# Mutating a nanobody against a DUF4258 domain

A phenylalanine in a loop is the most distinctive residue of this site on the target, a DUF4258 domain-containing protein from Candidatus Methanofastidiosa. Beside it lie a helical face bearing a tryptophan and the chain's N-terminus. All structures and binding changes here come from a model that evaluates predicted interfaces, and none is measured.

Target sequence: MMKEALSYKGNRIRLTEERWVHITSSHPEMVFLVDEVLNTIEHPDKVVNGDFGESISIKKIKGQEGKYMIVPYKDEVDGFIITAYITKKLREREILWEARK

Starting nanobody: QVQLQESGGGLVQTGGSLRLSCKASGRTSDILVTAWSRQAPGKQREFVASIYARDGKTYYSGSVKGRFTVSRDNAKETVYLQMNDLKPEDSAVYYCAAELVIRSGELIDFILYWGRGTQVTVSS

Co-folded model of the target and the binder:
């Protein structure tokens, strides 16, 4: 059992212990959602460009109207998750990848 | 590899107090964080409180901050949730969860274990 996800570019994106502690300290409600964070990397609704060169995976939260899981990450060889959180607001950003309907 | 036993639920009057216990057995040394959630009928499960094994830091949802306290007794492998000034909206099934960090070579795995839940009912 490995806690990593494949990005849309095919890179392995790791969730480190240090990053998970940071995420759950900043957003304590995320503590139960490690699998949903990884699933958002592997099966996003879309991936957009971040302000600092990172990729941001976005997925609607099933059963929670108007809420999105947001997972900024570095999409590279030995890539990693930067953070994760839930929001009701999306900024308009350059789309890097989008799931087909 | 971790079993969680919750206890301490019951019926209590508004303004009352209750202490929940979550006893862990098995591979308890790998626990990163133990947390409480709750779910009322027809509502989504919500985060209540958490405590980290390594440094003992605690976190609370806004709805319970100042009224609930999470704590740990390492000798008994038990995490507690002290609930004071209880309100009818606190009525729910309370679930304990433990998240373990397991190393496999260079990779880290996070495994979440859940208790079966204990009912808390706060009467008017």
């Amino acid at each position: 059992m490995m806690k990593e996800a494949l990005s849309y570019k095919g890179n392995r994106i790791r969730l480190t212990e240090e990053r998970w502690v940071h995420i759950t300290s900043s957003h304590p409600e995320m503590v139960f959602l490690v699998d949903e964070v990884l699933n958002t990397i592997e099966h996003p609704d879309k991936v957009v460009n971040g302000d600092f060169g990172e990729s941001i995976s976005i997925k609607k939260i099933k059963g929670q109207e108007g809420k999105y899981m947001i997972v900024p990450y570095k999409d590279e060889v030995d890539g990693f998750i930067i953070t994760a959180y839930i929001t009701k607001k999306l900024r308009e950003r350059e789309i890097l990848w989008e799931a087909r309907k | 590899q971790v079993q969680l036993q919750e206890s301490g639920g019951g019926l209590v009057q508004t303004g009352g107090s209750l202490r929940l216990s979550c006893k862990a057995s098995g591979r308890t040394s790998d626990i990163l964080v133990t947390a409480w959630s709750r779910q009322a009928p027809g509502k989504q499960r919500e985060f209540v409180a958490s405590i980290y094994a390594r440094d003992g830091k605690t976190y609370y949802s806004g709805s319970v901050k100042g009224r609930f306290t999470v704590s740990r007794d390492n000798a008994k492998e038990t995490v507690y949730l002290q609930m004071n000034d209880l309100k009818p909206e606190d009525s729910a099934v309370y679930y304990c969860a433990a998240e373990l960090v397991i190393r496999s070579g260079e990779l880290i795995d996070f495994i979440l274990y859940w208790g079966r839940g204990t009912q808390v009912t706060v009467s008017s």

Numbering is sequential along each chain, not by an antibody scheme. Every mutation is in the nanobody, and each round is compared with the working design, the best one so far.

## Round 1

The mutations are E106→G, I108→F and D109→E, all in CDR3. E106 has no consistent partner, I108 grazes target K3 and E17, and D109 rests against target K3.

Computed binding goes up, and all three are carried forward. F108 lies against target T16 and E17, E109 reaches target M1 as well as K3, and G106 brushes target R14. Nanobody L32 and L107 also gain contacts. The larger ring and longer acid probably cover more surface, though their contributions cannot be separated.

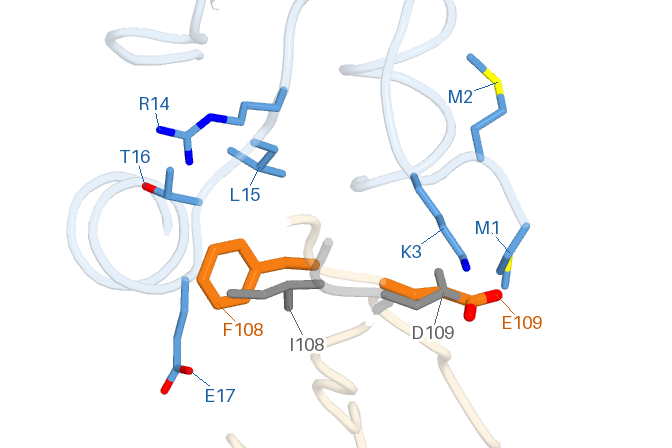
I108→F and D109→E near target M1, K3, T16 and E17, with old side chains gray, new ones orange and target residues blue. Throughout, dashed lines are the polar contacts of just the one model drawn; the text follows the consensus of the predictions, so the two can differ.

## Round 2

Y52→F in CDR2 accompanies A97→V and L112→G in CDR3. Y52 contacts target V21 and hydrogen-bonds to target T24, while A97 and L112 both meet the loop phenylalanine, target F32.

The set is predicted to diminish binding greatly and is discarded. The model cannot place the variant reliably. Losing the tyrosine hydroxyl or reshaping the surface around target F32 could each be responsible.

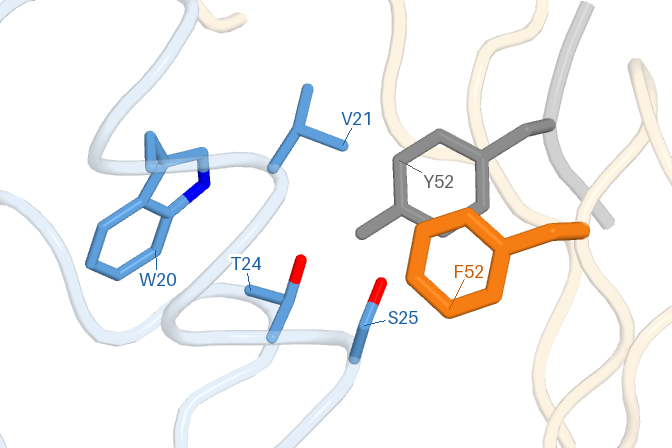
Y52→F beside target W20, V21, T24 and S25.

## Round 3

Y59→W in CDR2 is paired with L112→M. Y59 lies against target S25 and P28 and hydrogen-bonds to S25; L112 contacts target F32.

Computed binding goes down sharply, so neither is kept. No trustworthy complex emerges to explain why. Tryptophan is bulkier than tyrosine and methionine more flexible than leucine, so either may fit less well.

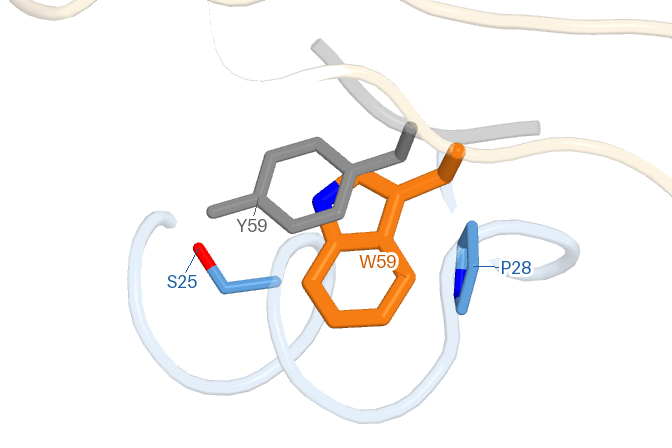
Y59→W beside target S25 and P28.

## Round 4

A35→G removes a CDR1 methyl group that contacts target F32. I102→R changes a CDR3 residue with no lasting hold on the target.

The pair is predicted to be beneficial and joins the working design. G35 only skims target F32, and R102 finds no regular partner. Nanobody S37, E99 and L107 lose packing against target F32, W20 and E4, respectively. The contacts do not explain the gain, although glycine may give the target's ring room to settle.

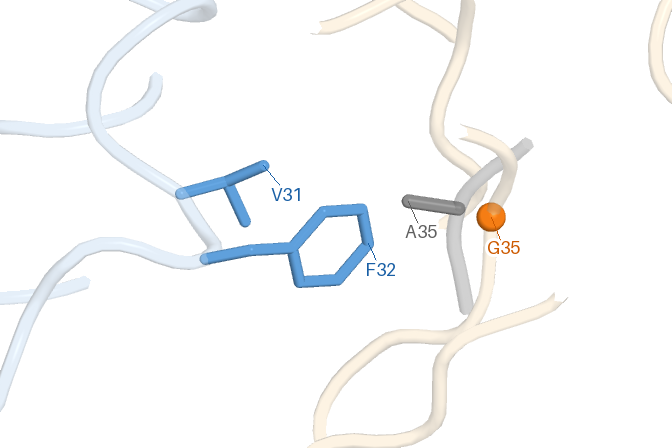
A35→G beside target V31 and F32.

## Round 5

T34→V in CDR1 comes with E99→L in CDR3. T34 lightly touches target F32, and E99 hydrogen-bonds to target W20.

These mutations are predicted to boost binding, and both are retained. Nanobody V34 keeps the light contact, while L99 sits loosely among target W20, V31, F32 and V34. Nanobody L107 regains target E4, and Y59 loses its hydrogen bond to target S25. Burying a carboxylate among nonpolar residues is costly, so leucine may suit this patch better even without a hydrogen bond.

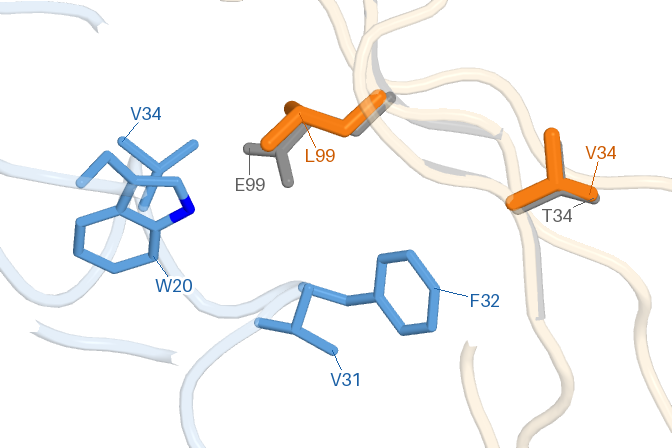
E99→L and T34→V near target W20, V31, F32 and V34.

## Round 6

G35→K and L112→V alter two neighbors of target F32, which G35 grazes and L112 contacts more fully.

The pair is predicted to be strongly deleterious and is dropped. The model finds no convincing arrangement for the complex. Lysine would bring bulk and charge to a nonpolar patch, and valine has less reach than leucine.

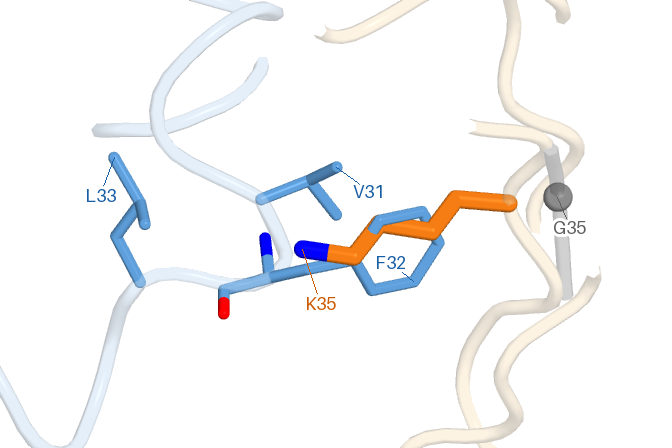
G35→K, laid onto the working design's pose, near target V31, F32 and L33.

## Round 7

This round combines G35→L, Y59→H and E109→K. G35 skims target F32, Y59 covers target S25 and P28, and E109 lies along target M1 and K3.

Computed binding goes down steeply, and the working design stands. The variant's placement is too uncertain to read contacts from. Crowding at 35, a smaller ring at 59 and repulsion between the new lysine and target K3 are all possible causes.

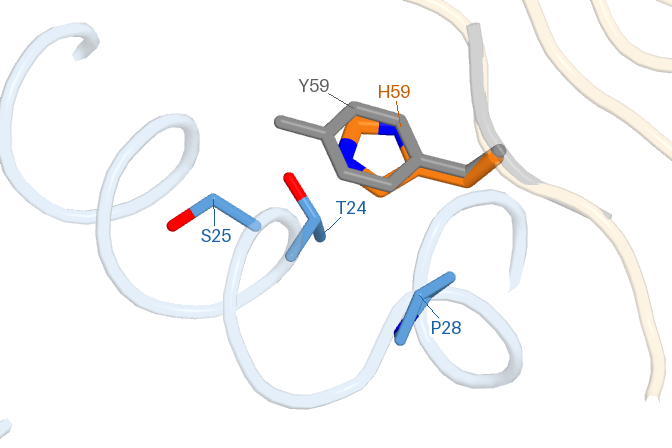
Y59→H, laid onto the working design's pose, near target T24, S25 and P28.

## Round 8

G35→A and E109→D restore two starting residues. The glycine is in marginal contact with target F32, and the glutamate meets target M1 and K3.

The reversions are predicted to diminish binding substantially and are not adopted. Yet A35 contacts target V31 and F32, and D109 keeps the glutamate's partners. Nanobody S37 returns to target F32, and Y59 recovers its hydrogen bond to target S25. These contacts leave the loss unexplained: a fuller interface need not be a more favorable one.

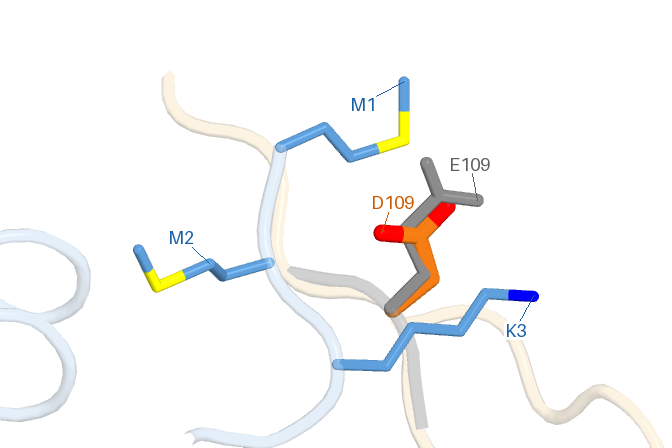
E109→D beside target M1, M2 and K3.

## Round 9

G35→V adds a branched side chain where glycine brushes target F32. F108→T replaces the ring lying on target T16 and E17.

A large loss of binding is predicted, and both are rejected. V35 meets target V31 and F32, while T108 retains only target E17. Nanobody A97 loses target F32, and E109 and I111 lose target M1. Valine may displace the target's ring, and threonine is probably too small to replace phenylalanine.

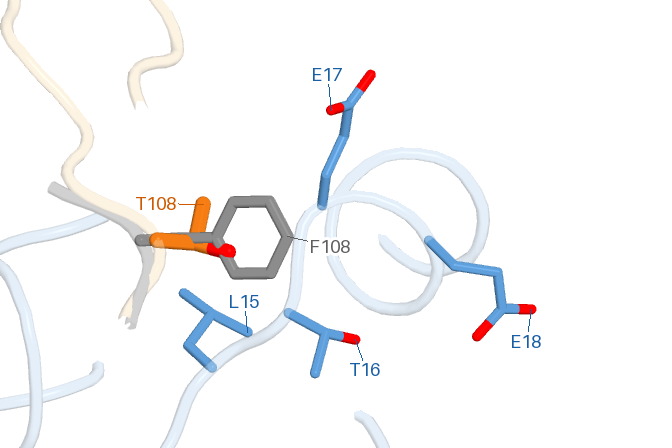
F108→T near target L15, T16, E17 and E18.

## Round 10

The mutations are L32→F in CDR1 and L112→R. Nanobody L32 contacts target E17 and V21, and L112 contacts target F32.

Computed binding goes down, though less than in the other losing rounds so far, and the pair is set aside. The new phenylalanine adds target W20 to its partners. R112 stays against target F32, hydrogen-bonds to its backbone and forms salt bridges with target D35 and E36. Such surface bridges may not repay the cost of desolvating and ordering arginine, but the change at 32 could also be responsible.

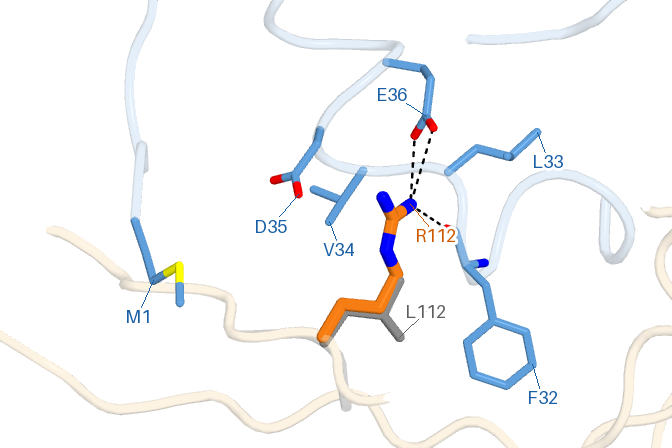
L112→R near target F32, D35 and E36.

## Round 11

Y59→F removes the hydroxyl from the ring covering target S25 and P28. L112→Y puts an aromatic residue in place of the leucine against target F32.

The combination is predicted to be highly deleterious and goes no further. F59 keeps both partners, but Y112 only grazes target F32 and D35. Nanobody L107 and E109 lose target K3, although F110 gains it. A poor fit at 112 that shifts CDR3 is a plausible explanation.

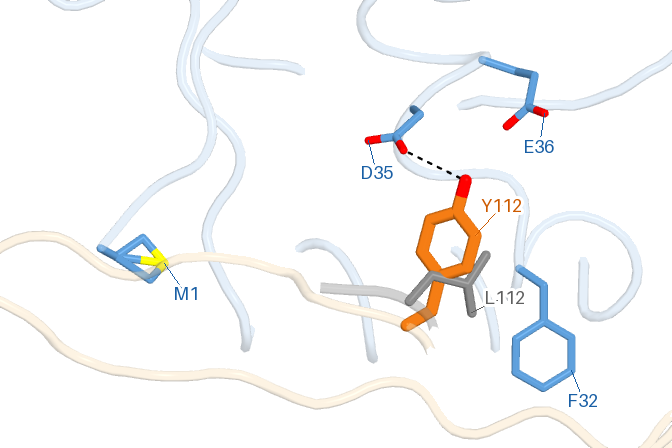
L112→Y near target M1, F32, D35 and E36.

## Round 12

G35→S is tested with I111→V in CDR3. G35 lightly touches target F32, and I111 rests on target M1.

Though both changes are small, computed binding goes down markedly, and neither is kept. The model gives no dependable binding position. Serine may intrude on the space beside target F32, or valine may fall short of target M1.

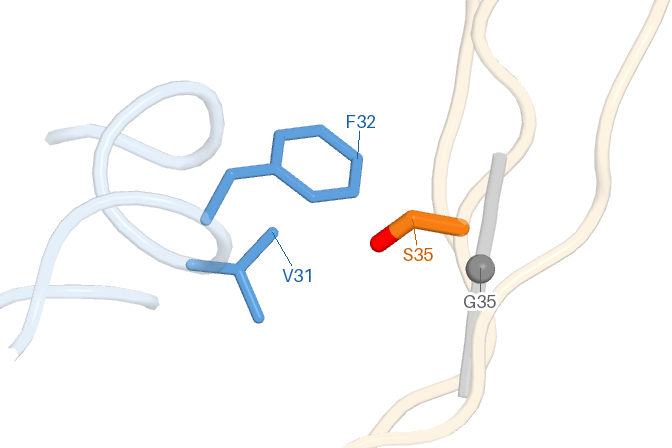
G35→S beside target V31 and F32.

## Round 13

E109→W and L112→F introduce two aromatic rings. E109 contacts target M1 and K3, and L112 contacts target F32.

They are predicted to diminish binding severely, leaving the working design unchanged. W109 merely skims target M1, M2 and K3, and F112 meets target V34 instead of F32. Nanobody R103 gains a salt bridge to target E17, but L107 and F108 lose contacts. The added bulk appears to unseat CDR3.

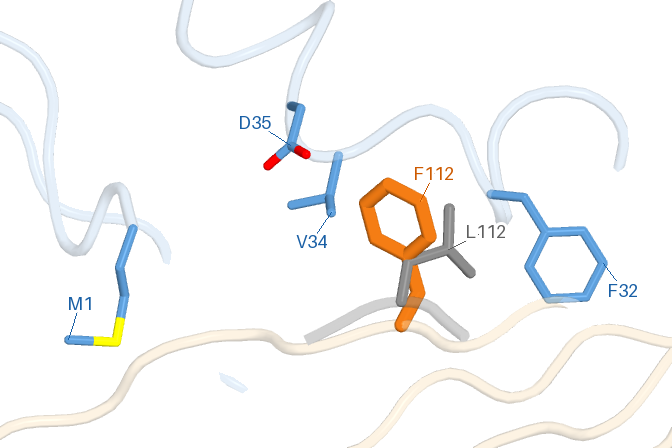
L112→F near target M1, F32, V34 and D35.

## Round 14

L99→F, V101→R and L107→K all lie in CDR3. L99 loosely borders target W20, V31, F32 and V34. V101 contacts target E17, and L107 contacts target K3 and E4.

The set is predicted to be very deleterious and is discarded. F99 presses against target W20 and V34, and R101 forms a salt bridge with target E17. However, K107 disengages, nanobody F108 loses target T16 and E17, and nanobody L32 loses target V21. The lost packing probably outweighs the new charge pair.

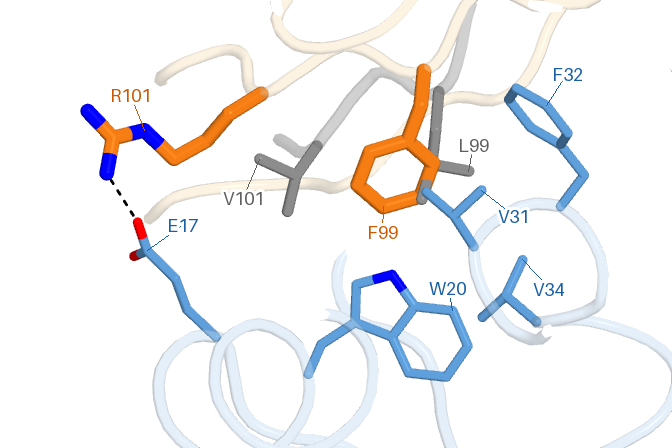
L99→F and V101→R near target E17, W20, V31, F32 and V34.

## Round 15

S50→I and Y52→L in CDR2 accompany L112→E. S50 grazes target V31, Y52 hydrogen-bonds to target T24, and L112 contacts target F32.

Computed binding goes down by a wide margin, and none is carried forward. I50 reaches target P28, V31 and F32, but L52 has no stable partner and E112 only brushes target V31 through V34. Nanobody L32 loses target E17 and V21. The missing hydrogen bond and an acid beside a nonpolar patch are both likely liabilities.

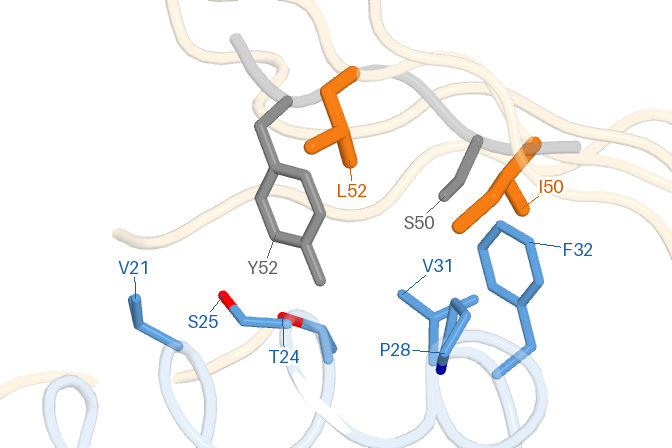
S50→I and Y52→L near target V21, T24, P28, V31 and F32.

## Round 16

The mutations are Y59→W, L99→A and F110→Y. Y59 covers target S25 and P28, and L99 borders target W20, V31, F32 and V34. F110, in CDR3, nestles among target L15, E17, W20 and V34.

Together they are predicted to diminish binding drastically and are dropped. The nanobody shifts, and its framework gains contacts around target K62. W59 keeps only target P28, and A99 just reaches target F32. Y110 hydrogen-bonds to the backbone of target V31 but loses target L15 and E17. The hydroxyl may draw the ring out of place, though the other mutations could also drive the shift.

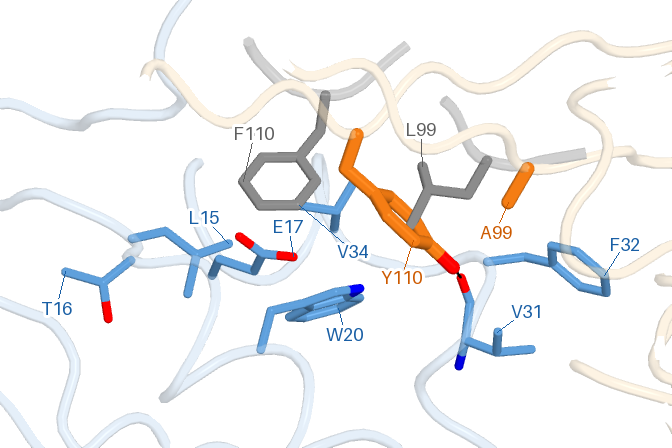
F110→Y and L99→A near target L15, E17, W20, V31, F32 and V34.

## Round 17

G35→A and F108→I restore starting residues. G35 skims target F32, and F108 lies against target T16 and E17.

Computed binding goes down sharply, and the working design is retained. A35 again contacts target V31 and F32, while I108 only grazes target K3, L15, T16 and E17. Isoleucine probably covers this surface less well than a flat ring. Alanine at 35 also features in round 8's loss, so it may share responsibility.

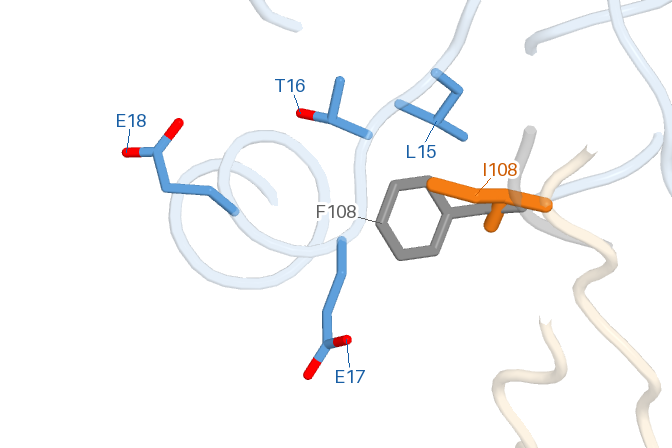
F108→I near target L15, T16, E17 and E18.

## The final design

The best design is the one from round 5, carrying T34→V, A35→G, E99→L, I102→R, E106→G, I108→F and D109→E. Its computed binding is far above that of the start, and its interface is predicted with confidence.

Final nanobody: QVQLQESGGGLVQTGGSLRLSCKASGRTSDILVVGWSRQAPGKQREFVASIYARDGKTYYSGSVKGRFTVSRDNAKETVYLQMNDLKPEDSAVYYCAALLVRRSGGLFEFILYWGRGTQVTVSS

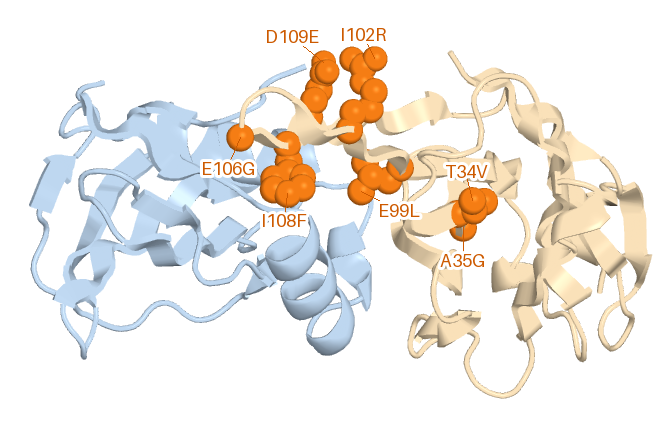
The final complex, with the target pale blue, the nanobody pale orange and side chains that differ from the start as orange spheres.

## What the target wants from a binder

The predictions favor a largely nonpolar surround for target F32, supplied by nanobody A97, L112 and W114, with glycine at 35 and leucine at 99 nearby. Every replacement of G35 or L112 accompanies a predicted loss. No mutation is tested alone, however, so these preferences are inferences.

Along the target's helical face, the favored design places F110 against W20, F108 against T16 and E17, and L32 and V101 against E17. Its Y52 offers a hydrogen bond to target T24, Y59 and F47 cover target P28, and V33 meets target V31. At the target's N-terminus, the predictions favor aliphatic residues at nanobody 107 and 111 and glutamate at 109, beside target K3.

They argue against adding a side chain at 35, changing the shape or charge of 112, giving up the ring at 108 or replacing either CDR2 tyrosine. They also disfavor trading established packing for new salt bridges or hydrogen bonds, which here repeatedly appear in variants with lower computed binding.